Minibinder swaps against a DUF4377 domain-containing protein

Target, the DUF4377 domain-containing protein from Nannocystis exedens: MRPRSKPRATSLLVLCLTVLAPACGPKEAQEVVVASRRSPCVGAFPMLCLRYSEDGGEFETTYNYFEGFTHRWGVETRLRYHVEPVADPGADQSDERWIADEIVSEEHDPVGTRYTLGFSNDSPDSGWFVPSGDRLLMLDTEVDCAPELCADVLQRIADGTPFSATFELTADEDVPLRLLSLADK

Starting minibinder: MEEELKVVEEILKDENFKVVFAHAKENNKTQLIRIIAESDGKTYAAMALFKDGELVSLQMPKELKN

Backbone model:
Amino acid sequence: MRPRSKPRATSLLVLCLTVLAPACGPKEAQEVVVASRRSPCVGAFPMLCLRYSEDGGEFETTYNYFEGFTHRWGVETRLRYHVEPVADPGADQSDERWIADEIVSEEHDPVGTRYTLGFSNDSPDSGWFVPSGDRLLMLDTEVDCAPELCADVLQRIADGTPFSATFELTADEDVPLRLLSLADK
Amino acid sequence: MEEELKVVEEILKDENFKVVFAHAKENNKTQLIRIIAESDGKTYAAMALFKDGELVSLQMPKELKN
């Protein structure tokens, strides 16, 4: 029992009974394009955040996720979704649920497409990367790397220094990224 | 999913944290579990990572500031 009302519960029921418009039928599902890559971001701990675009606009990063949708590196997805409010959100829970209704289309990046990710990495032994056999596990993502690059990443994680990493998309869904290079940030 | 969460609950219980909420995402044989826990009247976040059913990483609970 933890009633958590938001103090600025602005009245959210925007009764945008749009002027002179006919009564709206069921709300149309909103549509977004979910980017083929994710971006490192930090909430309470390291995350790989989705990026999305509305109406052909610029991609934005979100800490939220779409229920029923699983992101895959290299796959750009046009997605219909709707929003349901959460009446009594818990700690670290959004007051909205974004629910995937339909995958409208998918576009695949070519194998070899490069992604450069920046890691703030401002405390030692963050959980961004852990060893996984001869590879690395970057949160939920398996990453192939040459031994000296794997070791370099793990050293930077141990030291807690910011860095950027450039990956390429592989053909292997089980190991979707290969680490190509690291740079100071 | 229930078994992975149980493992994490026991580990955190031994560290005097009580799990009050968890959300898991599965992706290609990995499970990333986001956890809210309580200890001594404070609320904490933690994250566990499983691969092939084995715990490979547990981020120590970090106090949430509200």
């Amino acid at each position: 029992m933890r009633p958590r009302s938001k103090p600025r519960a602005t009245s959210l029921l925007v009764l945008c009974l749009t002027v002179l418009a006919p009564a709206c039928g069921p709300k149309e599902a909103q549509e977004v394009v979910v980017a083929s890559r994710r971006s490192p971001c930090v909430g309470a701990f390291p995350m790989l955040c989705l990026r999305y675009s509305e109406d052909g606009g610029e991609f934005e990063t979100t800490y939220n996720y779409f229920e029923g949708f699983t992101h895959r590196w290299g796959v750009e997805t046009r997605l219909r979704y709707h929003v349901e409010p959460v009446a009594d959100p818990g700690a670290d829970q959004s007051d909205e649920r974004w629910i995937a209704d339909e995958i409208v289309s998918e576009e695949h990046d070519p194998v070899g497409t490069r992604y450069t990710l920046g890691f703030s990495n401002d405390s030692p032994d963050s959980g961004w990367f852990v060893p996984s056999g001869d590879r690395l596990l970057m949160l939920d993502t398996e990453v192939d790397c040459a031994p000296e690059l794997c070791a370099d990443v793990l050293q930077r994680i141990a030291d807690g220094t910011p860095f950027s990493a450039t990956f390429e998309l592989t053909a292997d869904e089980d190991v979707p990224l290969r680490l190509l290079s690291l740079a100071d940030k | 999913m229930e078994e992975e969460l149980k493992v994490v609950e026991e580990i955190l219980k031994d560290e005097n944290f009580k799990v009050v909420f968890a959300h898991a995402k599965e992706n290609n044989k990995t499970q990333l579990i986001r956890i809210i826990a309580e200890s001594d009247g404070k609320t904490y976040a933690a994250m566990a990572l499983f691969k092939d059913g084995e715990l490979v990483s547990l981020q120590m609970p970090k106090e949430l500031k509200n």

All complex structures and binding outcomes were computed, not measured.

Candidate 1. Note on V to A at position 20 and L to A at 64: predicted binding went down. Binder V20 had no stable contact, and L64 only grazed target A44, A91 and D92. The candidate could not be placed reliably, and those sparse contacts did not explain why.

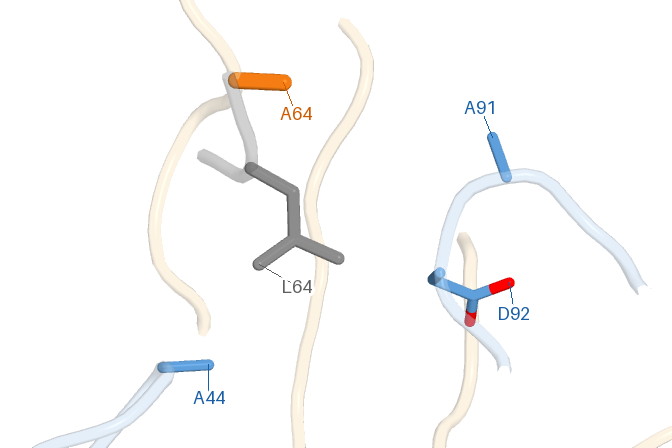
L to A at position 64 near target A44, A91 and D92, with the old side chain gray, the new orange and target residues blue. The close-ups each come from a single predicted structure, whose polar contacts are dashed; the discussion ignores those that don't recur across predictions.

Candidate 2. Swapping V to I at position 20, I to V at 36 and L to F at 49 seemed to diminish predicted affinity. No dependable pose emerged. Binder L49 had rested against target L137 and L139, where a ring may have been too bulky, though no swap was isolated.

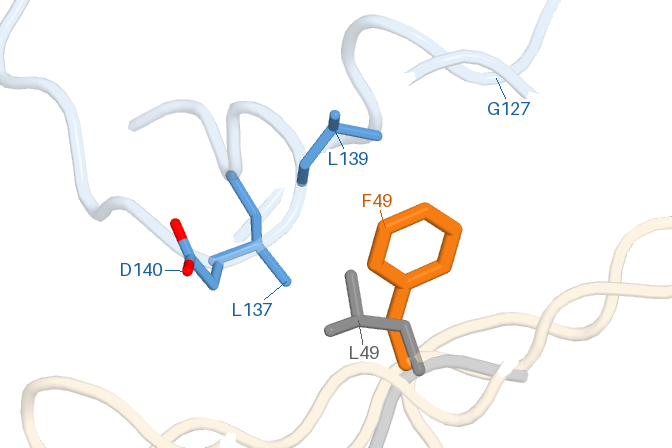
L to F at position 49, with target L137 and L139.

Candidate 3. Under evaluation were R to V at position 34 and L to I at 49, and the binder was predicted to hold about as tightly as the running best. Binder residue 34 traded target M47 and a salt bridge with D92 for packing on F45. Binder I49 kept target L139 but lost L137. The starting design stayed.

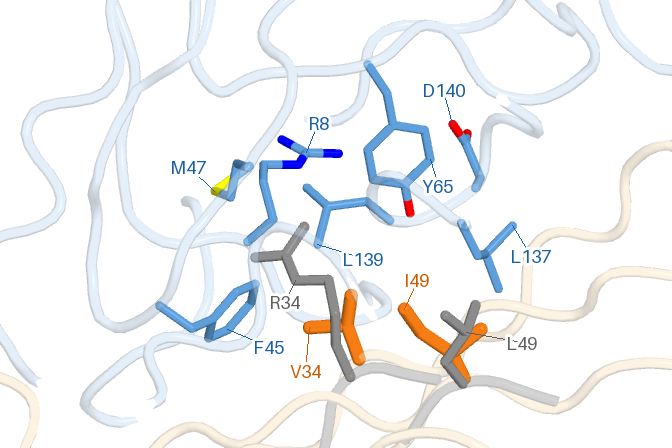
R to V at position 34 and L to I at 49, with target F45, M47, L137 and L139.

Candidate 4. Assessed R to E at position 34 and M to I at 47; the modelled binder far outperformed the running best. On adjacent strands, binder E34 left target M47 and D92 for F45, while I47 kept target F45 and added P46. Contacts with target A44, V130 and L139 appeared elsewhere. Strand-favoring isoleucine may have fitted this nonpolar patch better than flexible methionine, but credit could not be separated. Both swaps were kept.

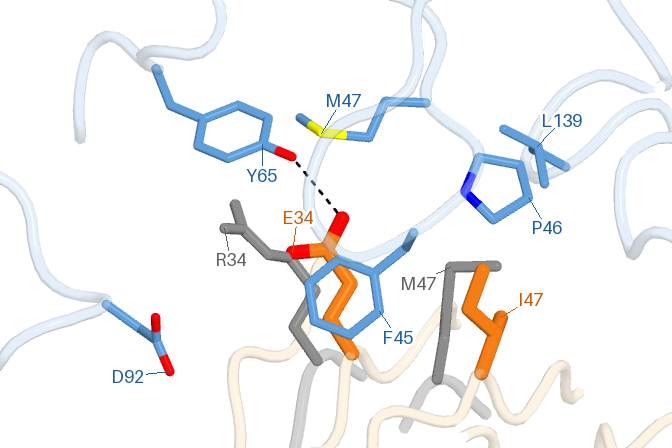
R to E at position 34 and M to I at 47, with target F45, P46, M47 and D92.

Candidate 5. For H to R at position 23 and T to R at 43, computed affinity was similar to the running best's. Binder R23 lay against target Y65 as histidine had, and R43 gained a salt bridge with target D92 without evident benefit. Neither was adopted here.

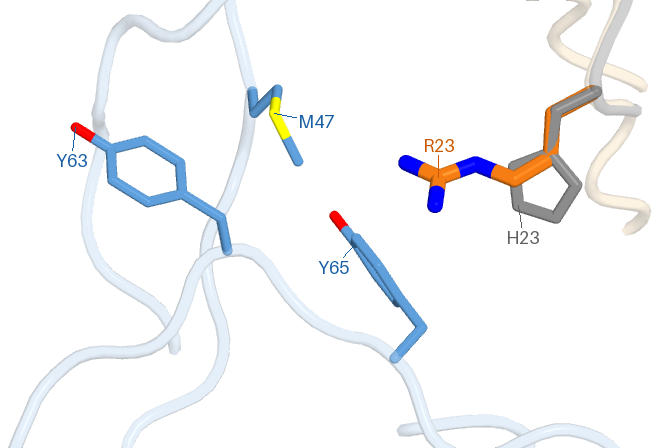
H to R at position 23, with target Y63 and Y65.

Candidate 6. After H to R at position 23, T to I at 30, T to R at 43 and S to H at 57, predicted affinity was higher. The arginines behaved as in candidate 5, pointing to the other two swaps. Binder I30 kept target D140 and added L137, a plausible hydrophobic gain, while H57 retained target V130. Elsewhere, binder F21 gained target Q93 and binder L32 lost target L139. All four swaps were carried forward.

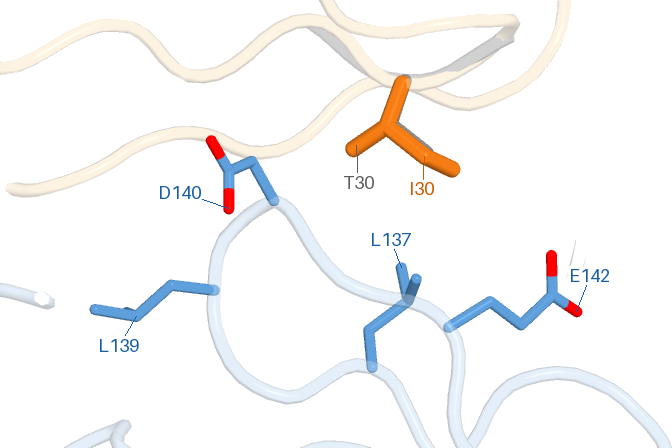
T to I at position 30, with target L137 and D140.

Candidate 7. Note on F to L at position 21 and A to Q at 45: predicted binding went down sharply, with no reliable pose. Binder F21 had contacted target Q93, and binder A45 had nestled against target A44 and F45, perhaps leaving too little room for glutamine.

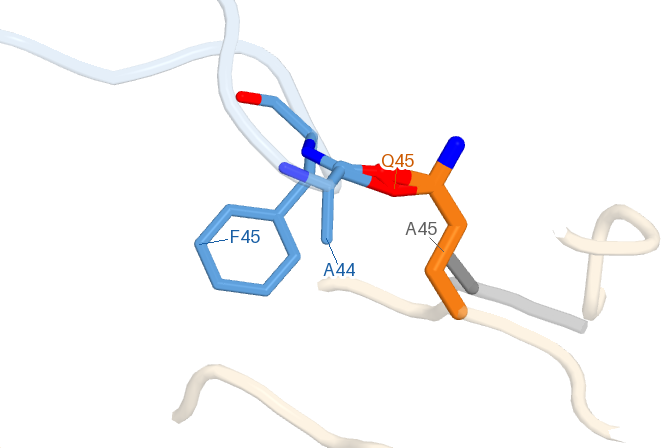
A to Q at position 45, with target A44 and F45.

Candidate 8. Swapping K to V at position 25 and I to F at 35 seemed to diminish modelled affinity. Binder V25 kept target Y65 but lost the salt bridge to D140, and residue 35 still only brushed target F45. Packing on target F45, P46 and L137 was lost elsewhere, which may have mattered more.

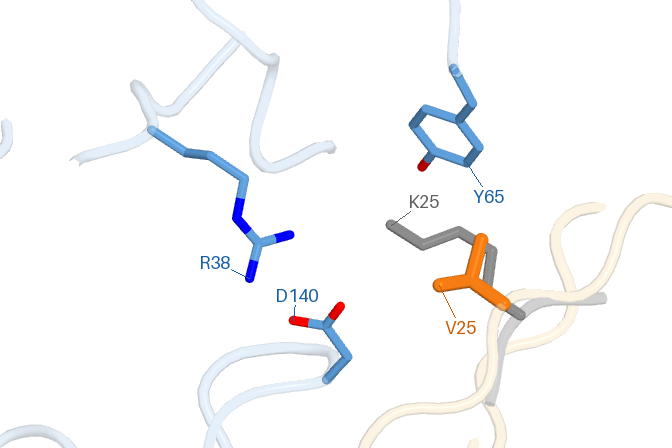
K to V at position 25, with target R38, Y65 and D140.

Candidate 9. The swaps evaluated were F to S at position 21, K to T at 25 and E to Q at 34, and predicted binding roughly matched the running best. Binder S21 lost target Q93, T25 lost the salt bridge to target D140, and Q34 kept target F45 without the hydrogen bond to Y65. Those lost interactions therefore appeared dispensable. Nothing was adopted.

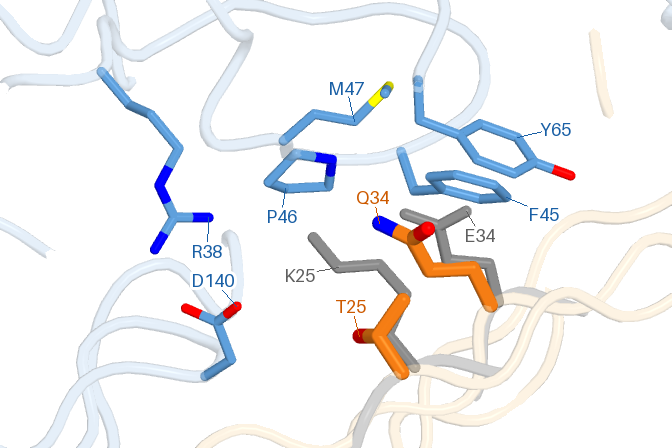
E to Q at position 34 and K to T at 25, with target F45, Y65 and D140.

Candidate 10. Assessed F to I at position 21, K to E at 25 and N to Q at 28; the modelled binder fell far short of the running best and could not be confidently placed. Binder E25 may have repelled target D140, which lysine had attracted. The hydrogen bond from binder N28 to the target E173 backbone was also at stake.

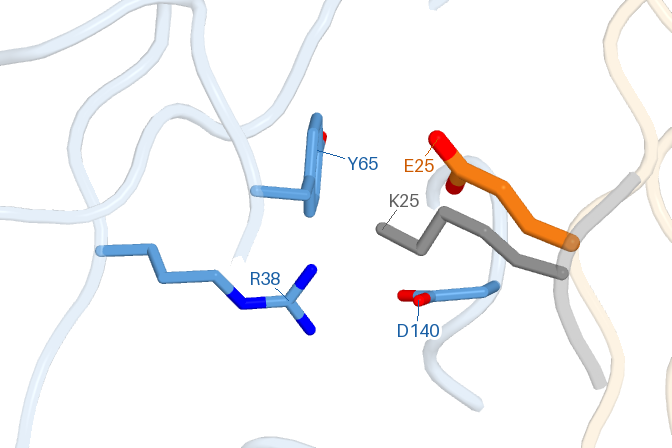
K to E at position 25, with target R38, Y65 and D140.

Candidate 11. For I to L at position 35 and K to L at 51, computed affinity was far lower, and the pose uncertain. Binder I35 had scarcely met the target, whereas K51 had hydrogen-bonded to target S132 and paired with E142. Leucine's inability to do either was a plausible cause.

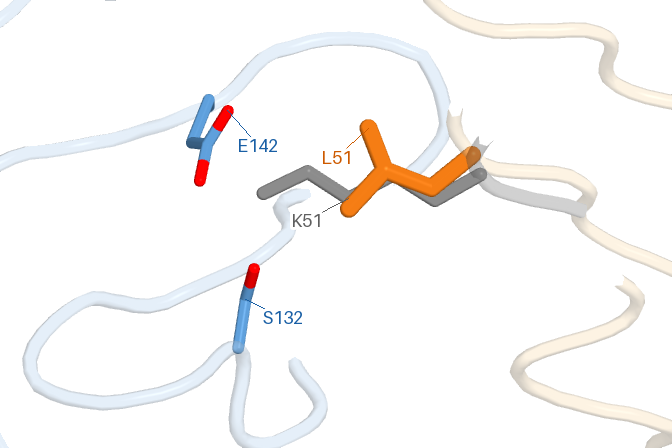
K to L at position 51, with target S132 and E142.

Candidate 12. After N to V at position 27 and M to T at 60, predicted affinity was higher. Binder V27, on the first strand, kept target D140 but not T70, and loop residue 60 still had no stable contact. Elsewhere, packing on target L139 was gained and some on P46 and L137 lost. The contacts did not explain the improvement. Both swaps were kept.

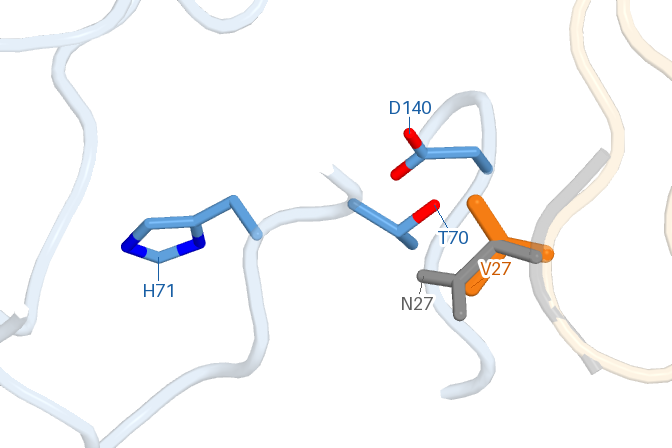
N to V at position 27, with target T70 and D140.

Candidate 13. Note on Q to V at position 31, V to W at 56 and Q to T at 59: predicted binding went up. Binder V56 had only skimmed target L137; the larger tryptophan, with its ring NH, packed against target S132 and hydrogen-bonded to the P131 backbone. Binder T59 settled against target D125, which also gained hydrogen bonds from binder H57 and the T60 backbone. Binder residue 31 stayed out of contact. All three swaps joined the running best.

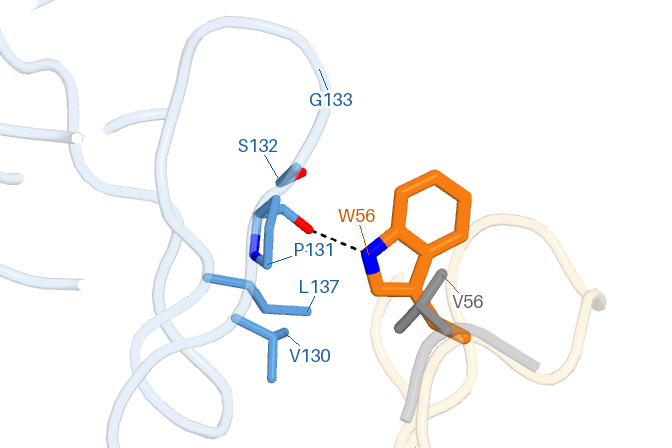
V to W at position 56, with target P131, S132 and L137.

Candidate 14. Swapping R to Q at position 23 and I to P at 47 seemed to diminish predicted affinity greatly. Binder Q23 lost a hydrogen bond to the target Y63 backbone and most contact with Y65. Binder P47 kept target F45 but lost P46 and, lacking a backbone NH, may have disturbed the third strand.

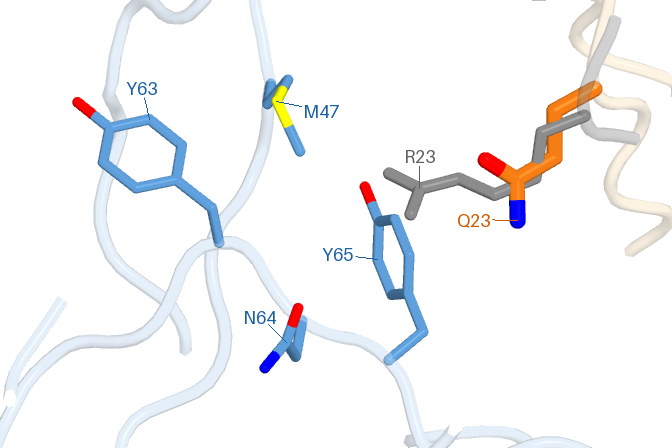
R to Q at position 23, with target Y63 and Y65.

Candidate 15. Under evaluation were E to L at position 34, A to I at 45 and L to K at 58, and predicted binding was far looser than the running best's. No trustworthy pose resulted. Binder E34 and A45 had both met target F45, while L58 was peripheral. As in candidate 7, enlarging the alanine may have caused crowding.

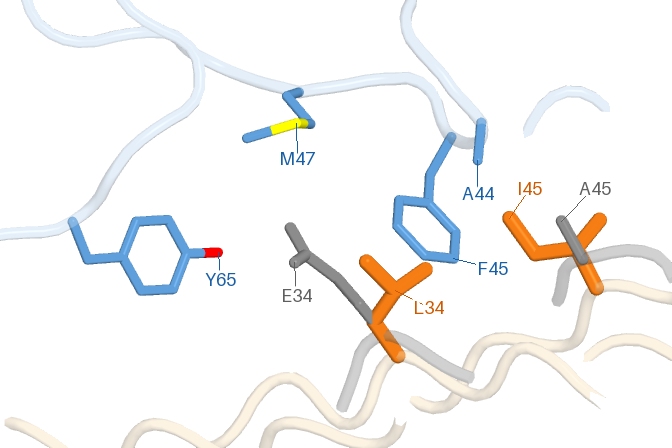
E to L at position 34 and A to I at 45, overlaid on the earlier pose, with target A44, F45 and Y65.

Candidate 16. Assessed F to V at position 21, I to V at 47, T to F at 59 and T to A at 60; the modelled binder greatly underperformed the running best. Binder V21 kept target Q93, but the shorter V47 lost target P46. Binder F59 moved to target G127 and V130, and residues 57 and 60 lost their hydrogen bonds to target D125. Losses at either site could have contributed.

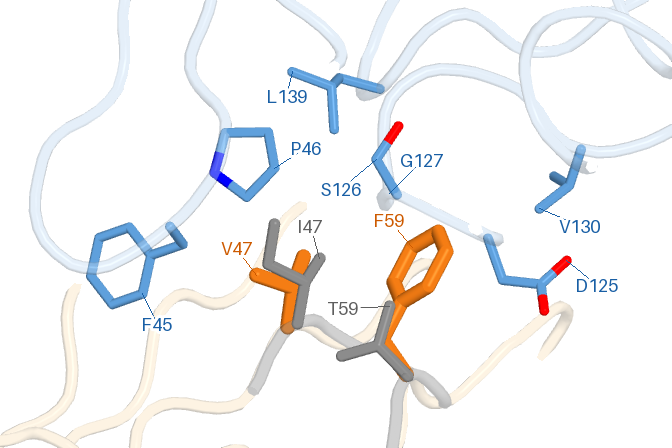
T to F at position 59 and I to V at 47, with target F45, P46, D125, G127 and V130.

Candidate 17. For I to Y at position 35, I to F at 47 and K to N at 51, computed affinity was far lower, with no convincing pose. Binder F47 may have crowded target F45 and P46, and neutral N51 could not replace the salt bridge to target E142.

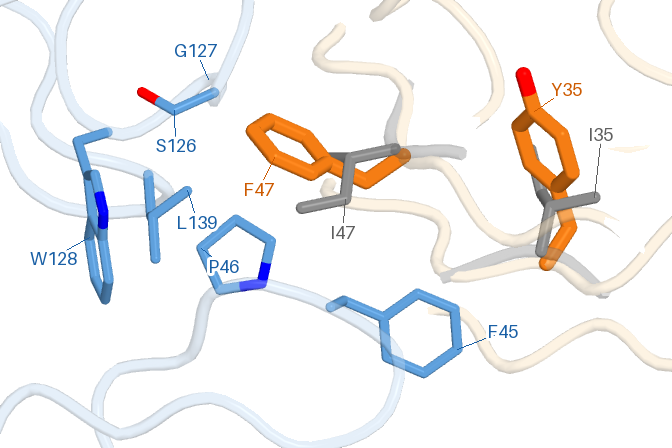
I to F at position 47 and I to Y at 35, overlaid on the earlier pose, with target F45 and P46.

Candidate 18. After F to G at position 21, K to N at 25, N to K at 28 and I to Y at 47, predicted affinity was much lower. Binder Y47 left target F45 and reached G127 and L139, while binder G21 and N25 largely lost contact. Two hydrogen bonds to target D125 also disappeared. New salt bridges from binder K28 to target E173 and D174 apparently did not compensate.

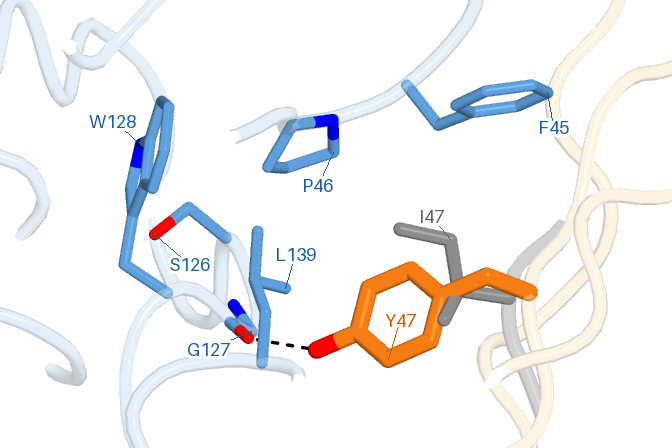
I to Y at position 47, with target F45, P46, G127 and L139.

The overall best was candidate 13, confidently modelled and predicted to bind far better than the start: MEEELKVVEEILKDENFKVVFARAKEVNKIVLIEIIAESDGKRYAAIALFKDGELWHLTTPKELKN

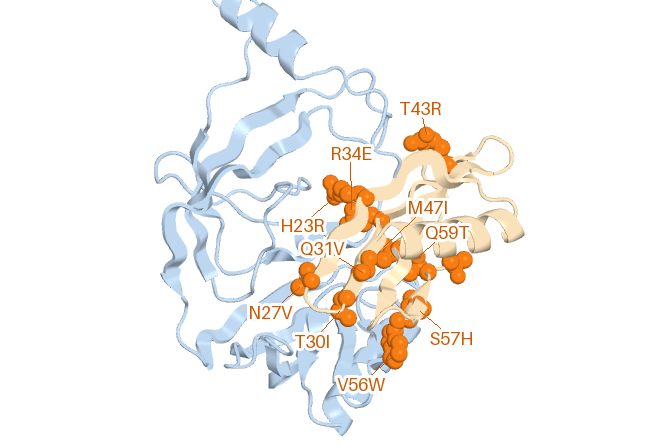
The final complex, with the target pale blue, the binder pale orange and side chains changed from the start as orange spheres.

The predictions favored a compact nonpolar center: binder A45 and I47 against target A44, F45 and P46, and binder I30, L32 and L49 over target L137 and L139. Binder position 34 accepted glutamate or glutamine beside target F45. Around this center, they favored positively charged K51 facing target E142, bulky W56 at target P131 and S132, and polar H57, T59 and T60 around target D125. Salt bridges to target D92 and D140 appeared optional. Because swaps came in groups, the changes to avoid remained inferences: enlarging binder residue 45, replacing I47 with proline, valine or an aromatic, putting a ring at 49 or an acid at 25, removing the charge at 51, and breaking the hydrogen bonds to target D125.